# A nanobody against the helices of ribosomal protein bS20

An arginine near the C terminus marked this site, its long charged side chain standing beside a helical patch of leucines and alanines. It belonged to the target, small ribosomal subunit protein bS20 from Verrucomicrobiota, and the binder was a nanobody (VHH). Every interface here was generated by a model, and every effect on binding was predicted rather than measured.

Target sequence: MPNTKSAERRMRNSERKRLRNRRVKSRLRSLKKKFLALVAAGKKDDAANALRDVTAALDKAAKTGVVHKATANRAKSRLALRLNQIA

Starting nanobody: QVQLVESGGALVQPGGSLRLSCAASGFGSRIPNLRWYRQAPGKEREWVAYIDSDFDFKSYEDSVKGRFTISRDDARNTVYLQMNSLKPEDTAVYYCAKAVERPGEPGTLSWGQGTQVTVSS

The predicted pose of the binder on its target:
Amino acid sequence: MPNTKSAERRMRNSERKRLRNRRVKSRLRSLKKKFLALVAAGKKDDAANALRDVTAALDKAAKTGVVHKATANRAKSRLALRLNQIA
Amino acid sequence: QVQLVESGGALVQPGGSLRLSCAASGFGSRIPNLRWYRQAPGKEREWVAYIDSDFDFKSYEDSVKGRFTISRDDARNTVYLQMNSLKPEDTAVYYCAKAVERPGEPGTLSWGQGTQVTVSS
Repeated sequence: MPNTKSAERRMRNSERKRLRNRRVKSRLRSLKKKFLALVAAGKKDDAANALRDVTAALDKAAKTGVVHKATANRAKSRLALRLNQIA
Repeated sequence: QVQLVESGGALVQPGGSLRLSCAASGFGSRIPNLRWYRQAPGKEREWVAYIDSDFDFKSYEDSVKGRFTISRDDARNTVYLQMNSLKPEDTAVYYCAKAVERPGEPGTLSWGQGTQVTVSS
């Protein structure tokens, strides 16, 4: 049976993963908000650049298991549709 | 065929407040994401505020931040623009708008008729 040291190591590893995931998800929220602000302002070229940034971050998050691939693909599709709102 | 009807425009003194309404109809299951624009005499229409409920997101043009608040009331199918601390430069016809999101038809806005806001002594 694992002793207290083994249980403590597993708890530390789990906390490091949770913290890493929170940082990635926080960056995703920030990139999404930056993109949506540019969409709202009608800045099409800047919004297109911001979309590339959030798309790359979503792809990396899916590749590293921070978000499920289906969730990332849905988010990319919904965000890309917003770019079409800019005339 | 979404239809948008603005109301609430009036003559007010500087420092006053108004609430504009944009009543939406002809949409499917949910009121669409809406924008407020304004057009001052001799100027092009400019964006004022945006609400995107899918992403829990609101955004404002810099000159109105802290003074204007966009909101929506799903029960009344209405989007509001609360305008506080009004200034003469806020004088304009205010329009609400939605993007026409048909497959293959991006980039088109559907407009209401507008409501006049005049801020003058």

Numbering runs sequentially along each chain, with no antibody scheme. In the starting model, the binder's Asp52 and Asp54 formed salt bridges with that arginine, target Arg82. The binder's Trp47, Tyr50, Phe55 and Phe57 lay along the target helix spanning Lys33 to Ala41, while CDR3 reached target Gln85. Each candidate was made from the working design, the best nanobody up to that point, and compared with it.

## CDR2 and the CDR3 edge

With Ser59→Thr/Pro106→Ile in place, the target was predicted to be engaged about as well as by the starting design. In CDR2, Ser59 had grazed target Ala37 and Ala40, and threonine grazed only Ala40. In CDR3, isoleucine rested against target Asn84, which proline had hardly reached. The closer contact brought no net benefit, and neither edit was kept.

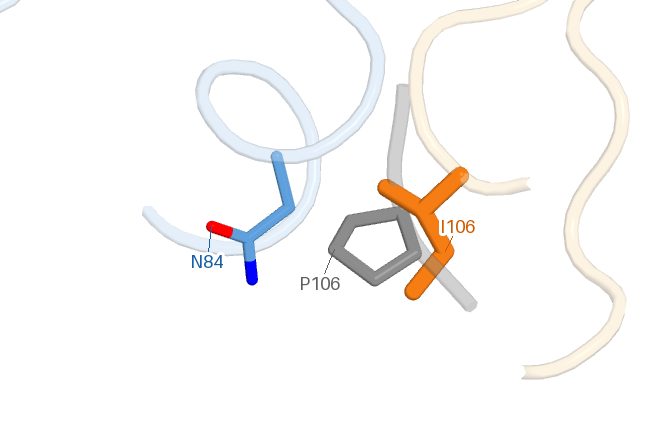
Pro106→Ile beside target Asn84, with the old side chain in gray, the new one in orange and the target in blue. Here and below, any dashes link polar atoms that lie close in one sampled model; the text follows the consensus of the predictions, so the two can differ.

The Asp54→Ser variant was predicted to bind about as strongly as the working design. Serine gave up the salt bridge to target Arg82, but preserved the backbone hydrogen bond to target Arg78 and made hydrogen bonds to both arginines. A neutral polar group could apparently stand in for the charge here. The working design retained its aspartate.

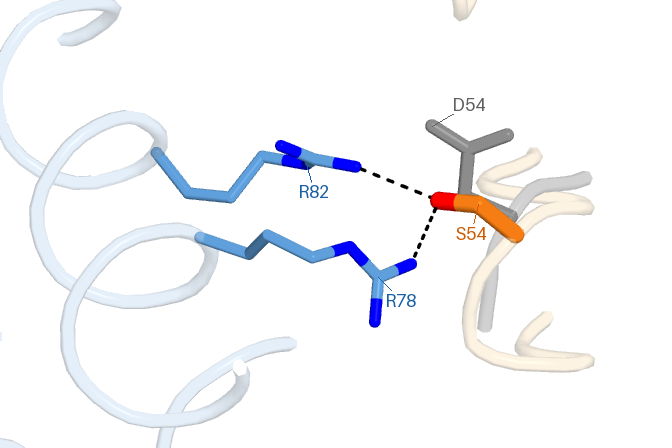
Asp54→Ser with target Arg78 and Arg82.

What Asp54→Gln/Gly107→Gln did to predicted binding was weaken it. Asp54 had paired with target Arg82, and Gly107 in CDR3 had skimmed target Asn84, Ile86 and Ala87. The candidate could not be placed reliably and was dropped. Either glutamine may have been too long for its space, but the two effects could not be separated.

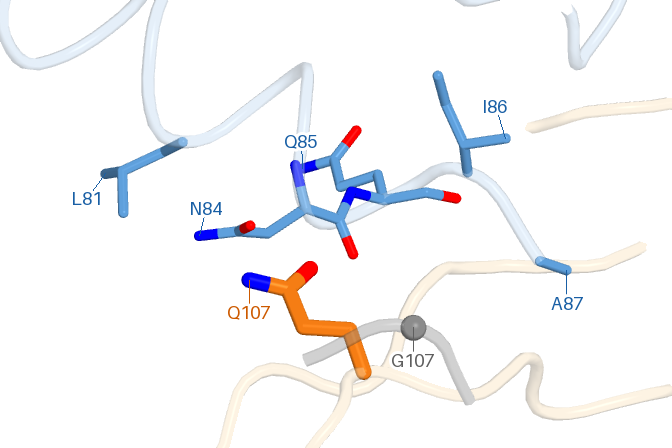
Gly107→Gln with target Leu81 and Asn84 through Ala87.

Modelled binding after Tyr50→Ile/Gly107→Glu was far weaker, and the pair was discarded. No dependable pose emerged. Isoleucine removed the CDR2 ring that had covered target Ala40, while glutamate added bulk and charge near the end of the target chain, and either could have been costly.

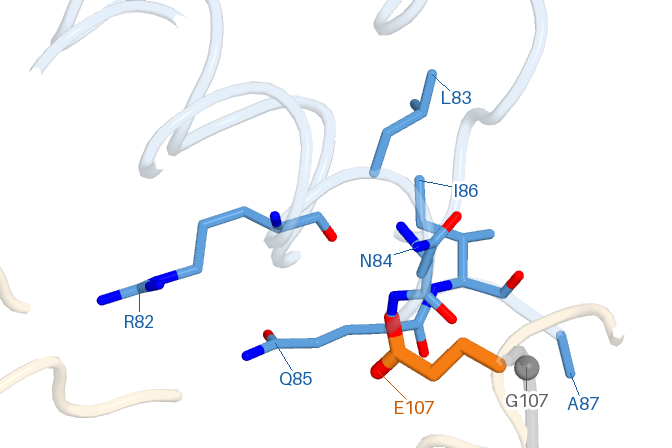
Gly107→Glu, with the variant laid onto the earlier design's pose, beside target Arg82 through Ala87.

The predicted outcome of Glu101→Lys/Gly107→Pro was a gain in binding, and both edits entered the working design. Glu101 had hydrogen-bonded to target Gln85, whereas lysine lay against target Asn84. Proline turned glycine's glancing contacts into packing on target Asn84 and Ile86. Elsewhere, binder Arg35 gained a hydrogen bond to the backbone of target Gln85, and binder Phe55 reached target Lys32. Proline may have stiffened the loop while offering a compact nonpolar surface, though the credit belonged to the pair.

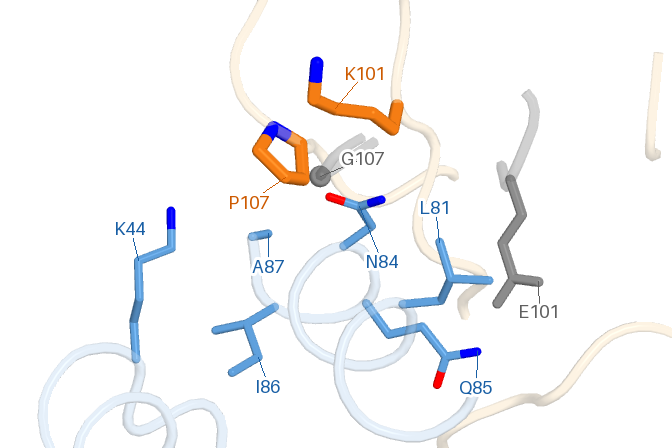
Glu101→Lys/Gly107→Pro with target Lys44, Leu81 and Asn84 through Ala87.

Once Val100→Glu was in the sequence, computed affinity was lower, so valine stayed. Neither side chain at this CDR3 position held a steady contact with the target, leaving the loss unexplained by contacts. Valine may have helped to shape the loop.

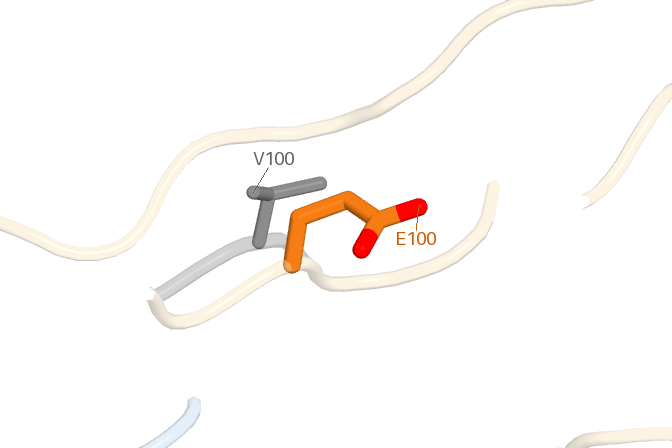
Val100→Glu, with no target residue close enough to be drawn.

## The face around target Ala40

With Asn33→Leu/Phe57→Val in place, predicted engagement was far worse than for the working design, and the edits were set aside. Asn33 in CDR1 had only brushed target Arg82 and Gln85, while Phe57 had spanned target Lys33, Leu36 and Ala37. The candidate had no trustworthy pose. Valine was probably too short to cover that turn of helix, although the new leucine may also have contributed.

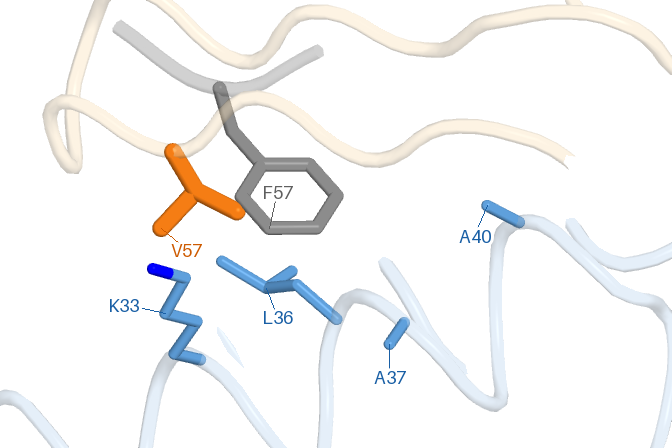
Phe57→Val with target Lys33, Leu36, Ala37 and Ala40.

The Tyr50→Lys variant was predicted to bind far less strongly, and tyrosine was retained. In the working design, Tyr50 sat on target Ala40 and hydrogen-bonded to target Gln85, but with lysine the complex could not be modelled with confidence. An exposed alanine leaves a shallow surface that suits a flat ring. Both lysine and the earlier isoleucine lacked that ring and its hydroxyl, a plausible common cause.

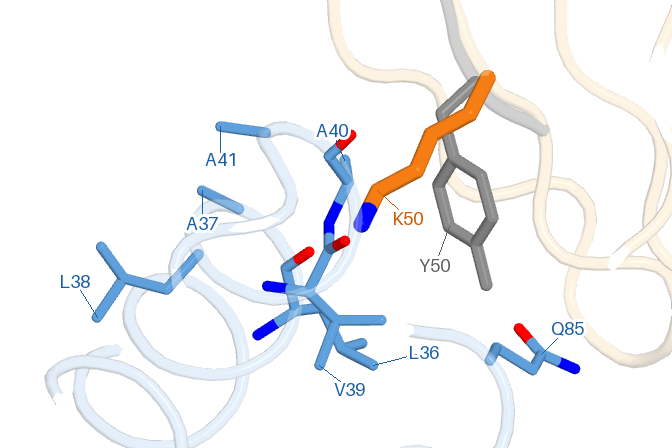
Tyr50→Lys, with the variant laid onto the earlier design's pose, beside target Leu36 through Ala41 and Gln85.

Ser59→Val greatly weakened predicted binding and was not kept. Where serine had lightly touched target Ala37 and Ala40, valine pressed on target Lys33 and Ala37. Binder Trp47 and Tyr50 also gained packing, and binder Tyr37 bonded to the backbone of target Ala40. However, hydrogen bonds to the target backbone were lost, from binder Arg35 to Val39 and Gln85 and from binder Trp47 to Ala40. Since the similarly shaped threonine had been tolerated in an earlier pair, the missing hydroxyl may have mattered more than size.

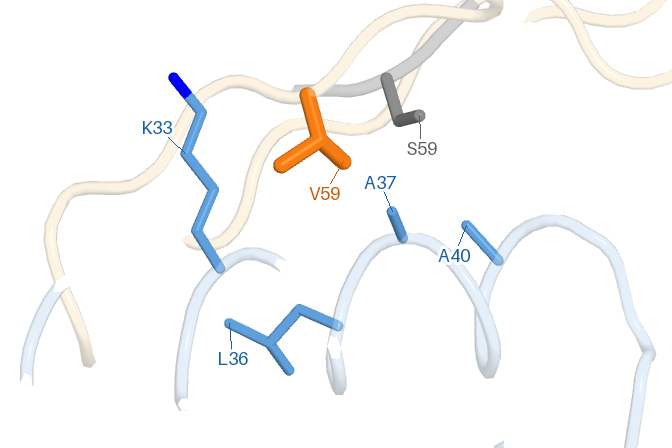
Ser59→Val with target Lys33, Leu36, Ala37 and Ala40.

## The target's C terminus and Arg82

Predicted binding after Leu109→Ile was stronger, and the edit was carried forward. Leu109 in CDR3 had leaned on target Ala87, yet isoleucine made no lasting target contact. Binder Pro107 gained packing on target Gln85, while binder Arg35 and Tyr50 lost their hydrogen bonds to that residue and binder Phe55 left target Lys32. These contacts did not readily explain the gain, though the branched side chain may have reseated the loop.

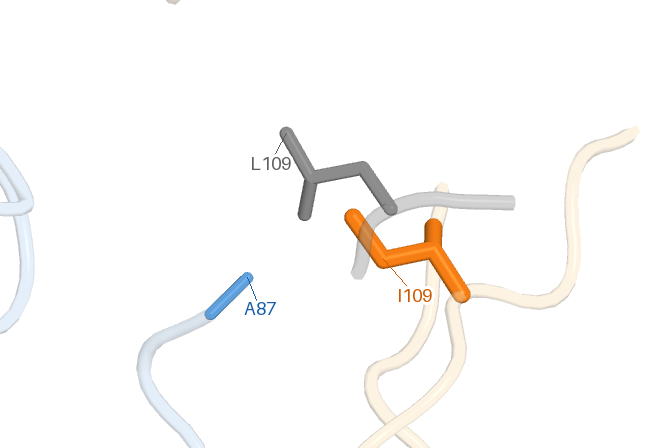
Leu109→Ile near target Ala87.

The computed outcome of Arg35→Thr/Asp52→Ile was a large loss of binding, leaving the working design as it was. Arg35 had hydrogen-bonded to the backbone of target Val39, and Asp52 had formed a salt bridge with target Arg82. No reliable pose remained. Threonine lacks arginine's reach and isoleucine cannot pair with a charge, so polar anchors on both helices were probably removed together.

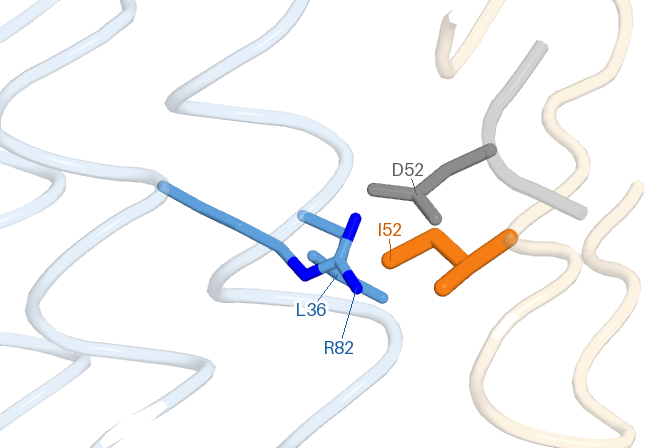
Asp52→Ile with target Leu36 and Arg82.

Once Pro32→Ser/Arg102→Tyr was in the sequence, expected affinity was higher, and the pair joined the working design. Serine in CDR1 only grazed target Arg82, as proline had, and position 102 in CDR3 had no steady target contact before or after. The new contact came from neighbouring binder Asn33, which now packed against target Arg82. A freer CDR1 backbone might have allowed this, or shedding a positive charge might have suited so basic a target.

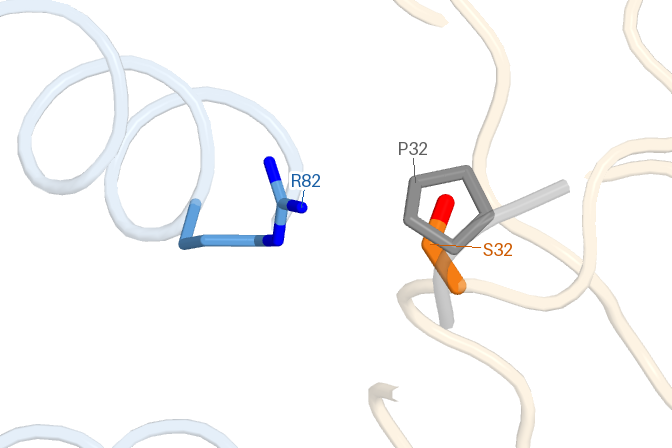
Pro32→Ser near target Arg82.

## The hydrophobic patch and its rim

With Arg35→Trp/Phe55→Asn in place, modelled engagement was far worse, and the candidate was dropped. Arg35 had bonded to the backbone of target Val39 and Ala40, and Phe55 had nestled among target Leu36, Arg78, Leu79 and Arg82. The nanobody now took a different pose, with tryptophan on target Met11 and asparagine just reaching target Lys25. Losing both sets of contacts presumably left too little to hold it at the original site.

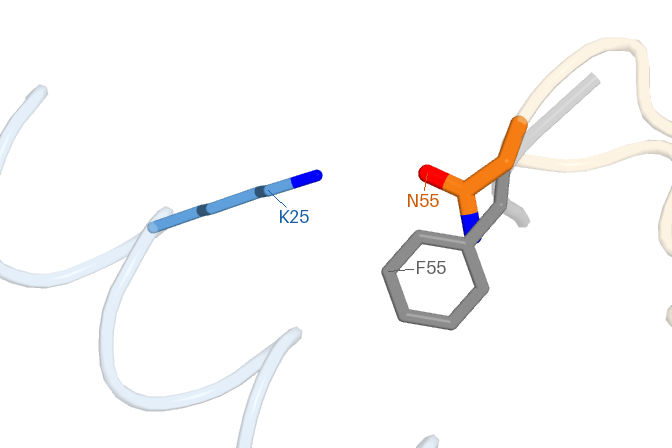
Phe55→Asn near target Lys25, with the old binder laid onto the new pose.

The Phe55→Met/Phe57→Gln variant was predicted to bind far less strongly, so both phenylalanines stayed. Their rings had shared target Leu36, with Phe55 extending to target Leu79 and the flanking arginines, and Phe57 to target Lys33 and Ala37. The variant could not be positioned with any certainty. Flexible side chains, one of them polar, seemed poor substitutes for that broad, rigid surface.

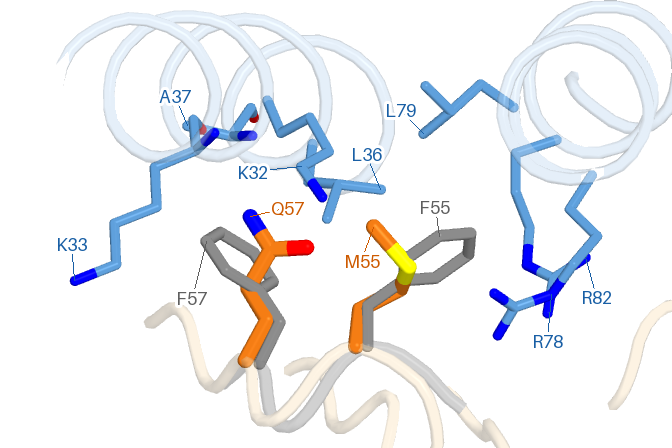
Phe55→Met/Phe57→Gln, with the variant laid onto the earlier design's pose, beside target residues including Lys33, Leu36, Leu79 and Arg82.

What Ser59→Arg did to predicted binding was weaken it sharply, and serine remained. Arginine packed against target Ala40, which serine had merely skimmed. Binder Asn33 and Tyr50 gained packing on target Gln85, as did binder Asp54 on target Arg78, while binder Pro107 lost its hold on Gln85. The contacts alone did not account for so large a loss. Together with valine and threonine, arginine suggested that this position preferred a small side chain bearing a hydroxyl.

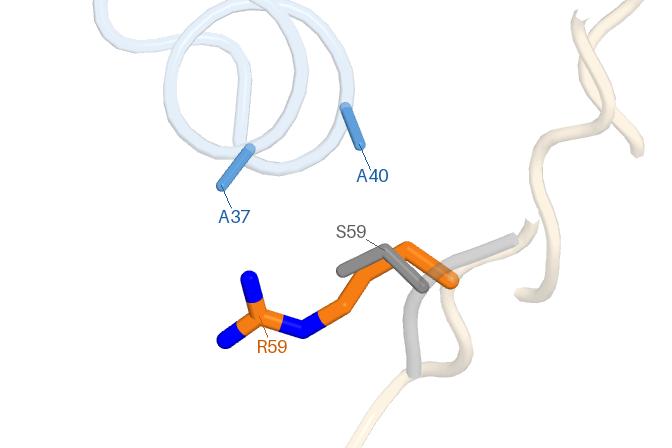
Ser59→Arg with target Ala37 and Ala40.

## Around target Gln85

Computed binding after Ser32→Pro/Asn33→Asp was about the same, and the working design stood. Position 32 grazed target Arg82 either way. Asn33 had packed on target Arg82 and hydrogen-bonded to target Gln85, whereas aspartate scarcely touched them and formed no salt bridge. Binder Asp54 also lost its backbone hydrogen bond to target Arg78. New packing by binder Lys101 on target Gln85, and by binder Pro107 on target Ile86 and Ala87, may have compensated.

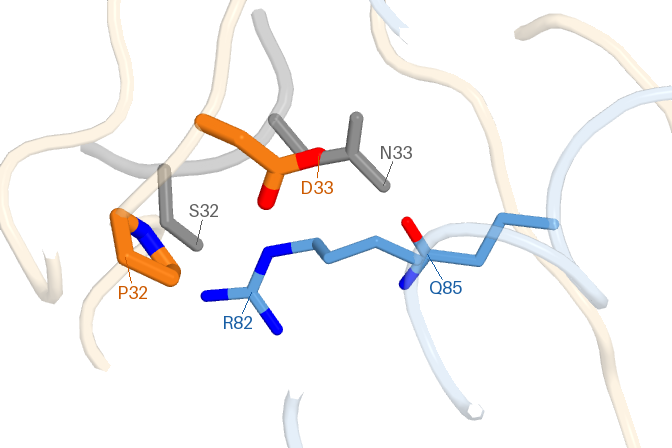
Ser32→Pro/Asn33→Asp with target Arg82 and Gln85.

The predicted outcome of Asn33→Asp/Ala99→Leu was a loss of binding, and neither edit was adopted. This time aspartate preserved asparagine's contacts. Ala99 in CDR3 had rested on target Gln85, and leucine reached target Leu81 and Asn84 as well. Binder Arg35 and Tyr50 gained packing, but binder Pro107 came off target Gln85 and binder Asp54 again lost its backbone bond to target Arg78. Leucine may have crowded the loop, although it was never tested alone.

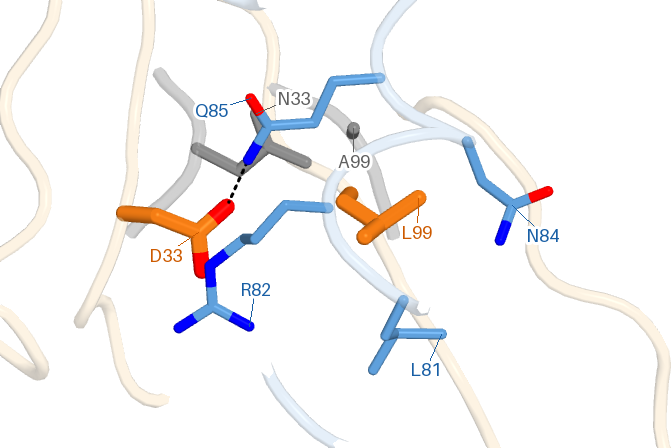
Asn33→Asp/Ala99→Leu with target Leu81, Arg82, Asn84 and Gln85.

## The whole interface

The best design overall was the one produced by Pro32→Ser/Arg102→Tyr, which also carried Glu101→Lys/Gly107→Pro and Leu109→Ile. It was predicted to bind far better than the start, and its interface was modelled with confidence.

Final nanobody: QVQLVESGGALVQPGGSLRLSCAASGFGSRISNLRWYRQAPGKEREWVAYIDSDFDFKSYEDSVKGRFTISRDDARNTVYLQMNSLKPEDTAVYYCAKAVKYPGEPPTISWGQGTQVTVSS

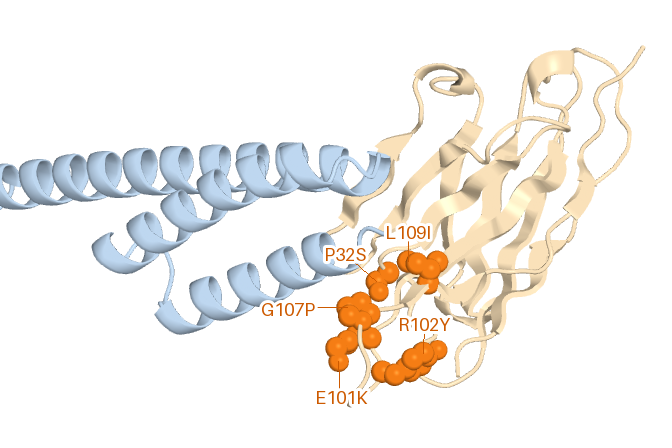
The final complex, with the target in pale blue, the binder in pale orange and the side chains that differ from the start as orange spheres.

The predictions favored an aromatic face on the binder, with Trp47 over target Ala40 and Ala41, Tyr50 on Ala40, Phe57 along Lys33, Leu36 and Ala37, and Phe55 bridging the two helices. Polar anchors surrounded it. Binder Arg35 held the backbone of target Val39 and Ala40, binder Asp52 and Asp54 paired with target Arg82, and binder Asn33 bonded to target Gln85. Serine served about as well at position 54, while Trp47 was never varied and several of the others were changed only in pairs.

The predicted gains came from the binder's surrounding loops: Lys101 together with Pro107 near the target's C terminus, isoleucine at 109, and Ser32 together with Tyr102. The models also favored a small hydroxyl-bearing residue at 59, valine over glutamate at 100 and, less certainly, alanine at 99. They disfavored candidates that removed the CDR2 rings, replaced Arg35 or Asp52, or put a long polar side chain at 107. Extra packing was a poor guide by itself, since several candidates that added it were predicted to bind more weakly.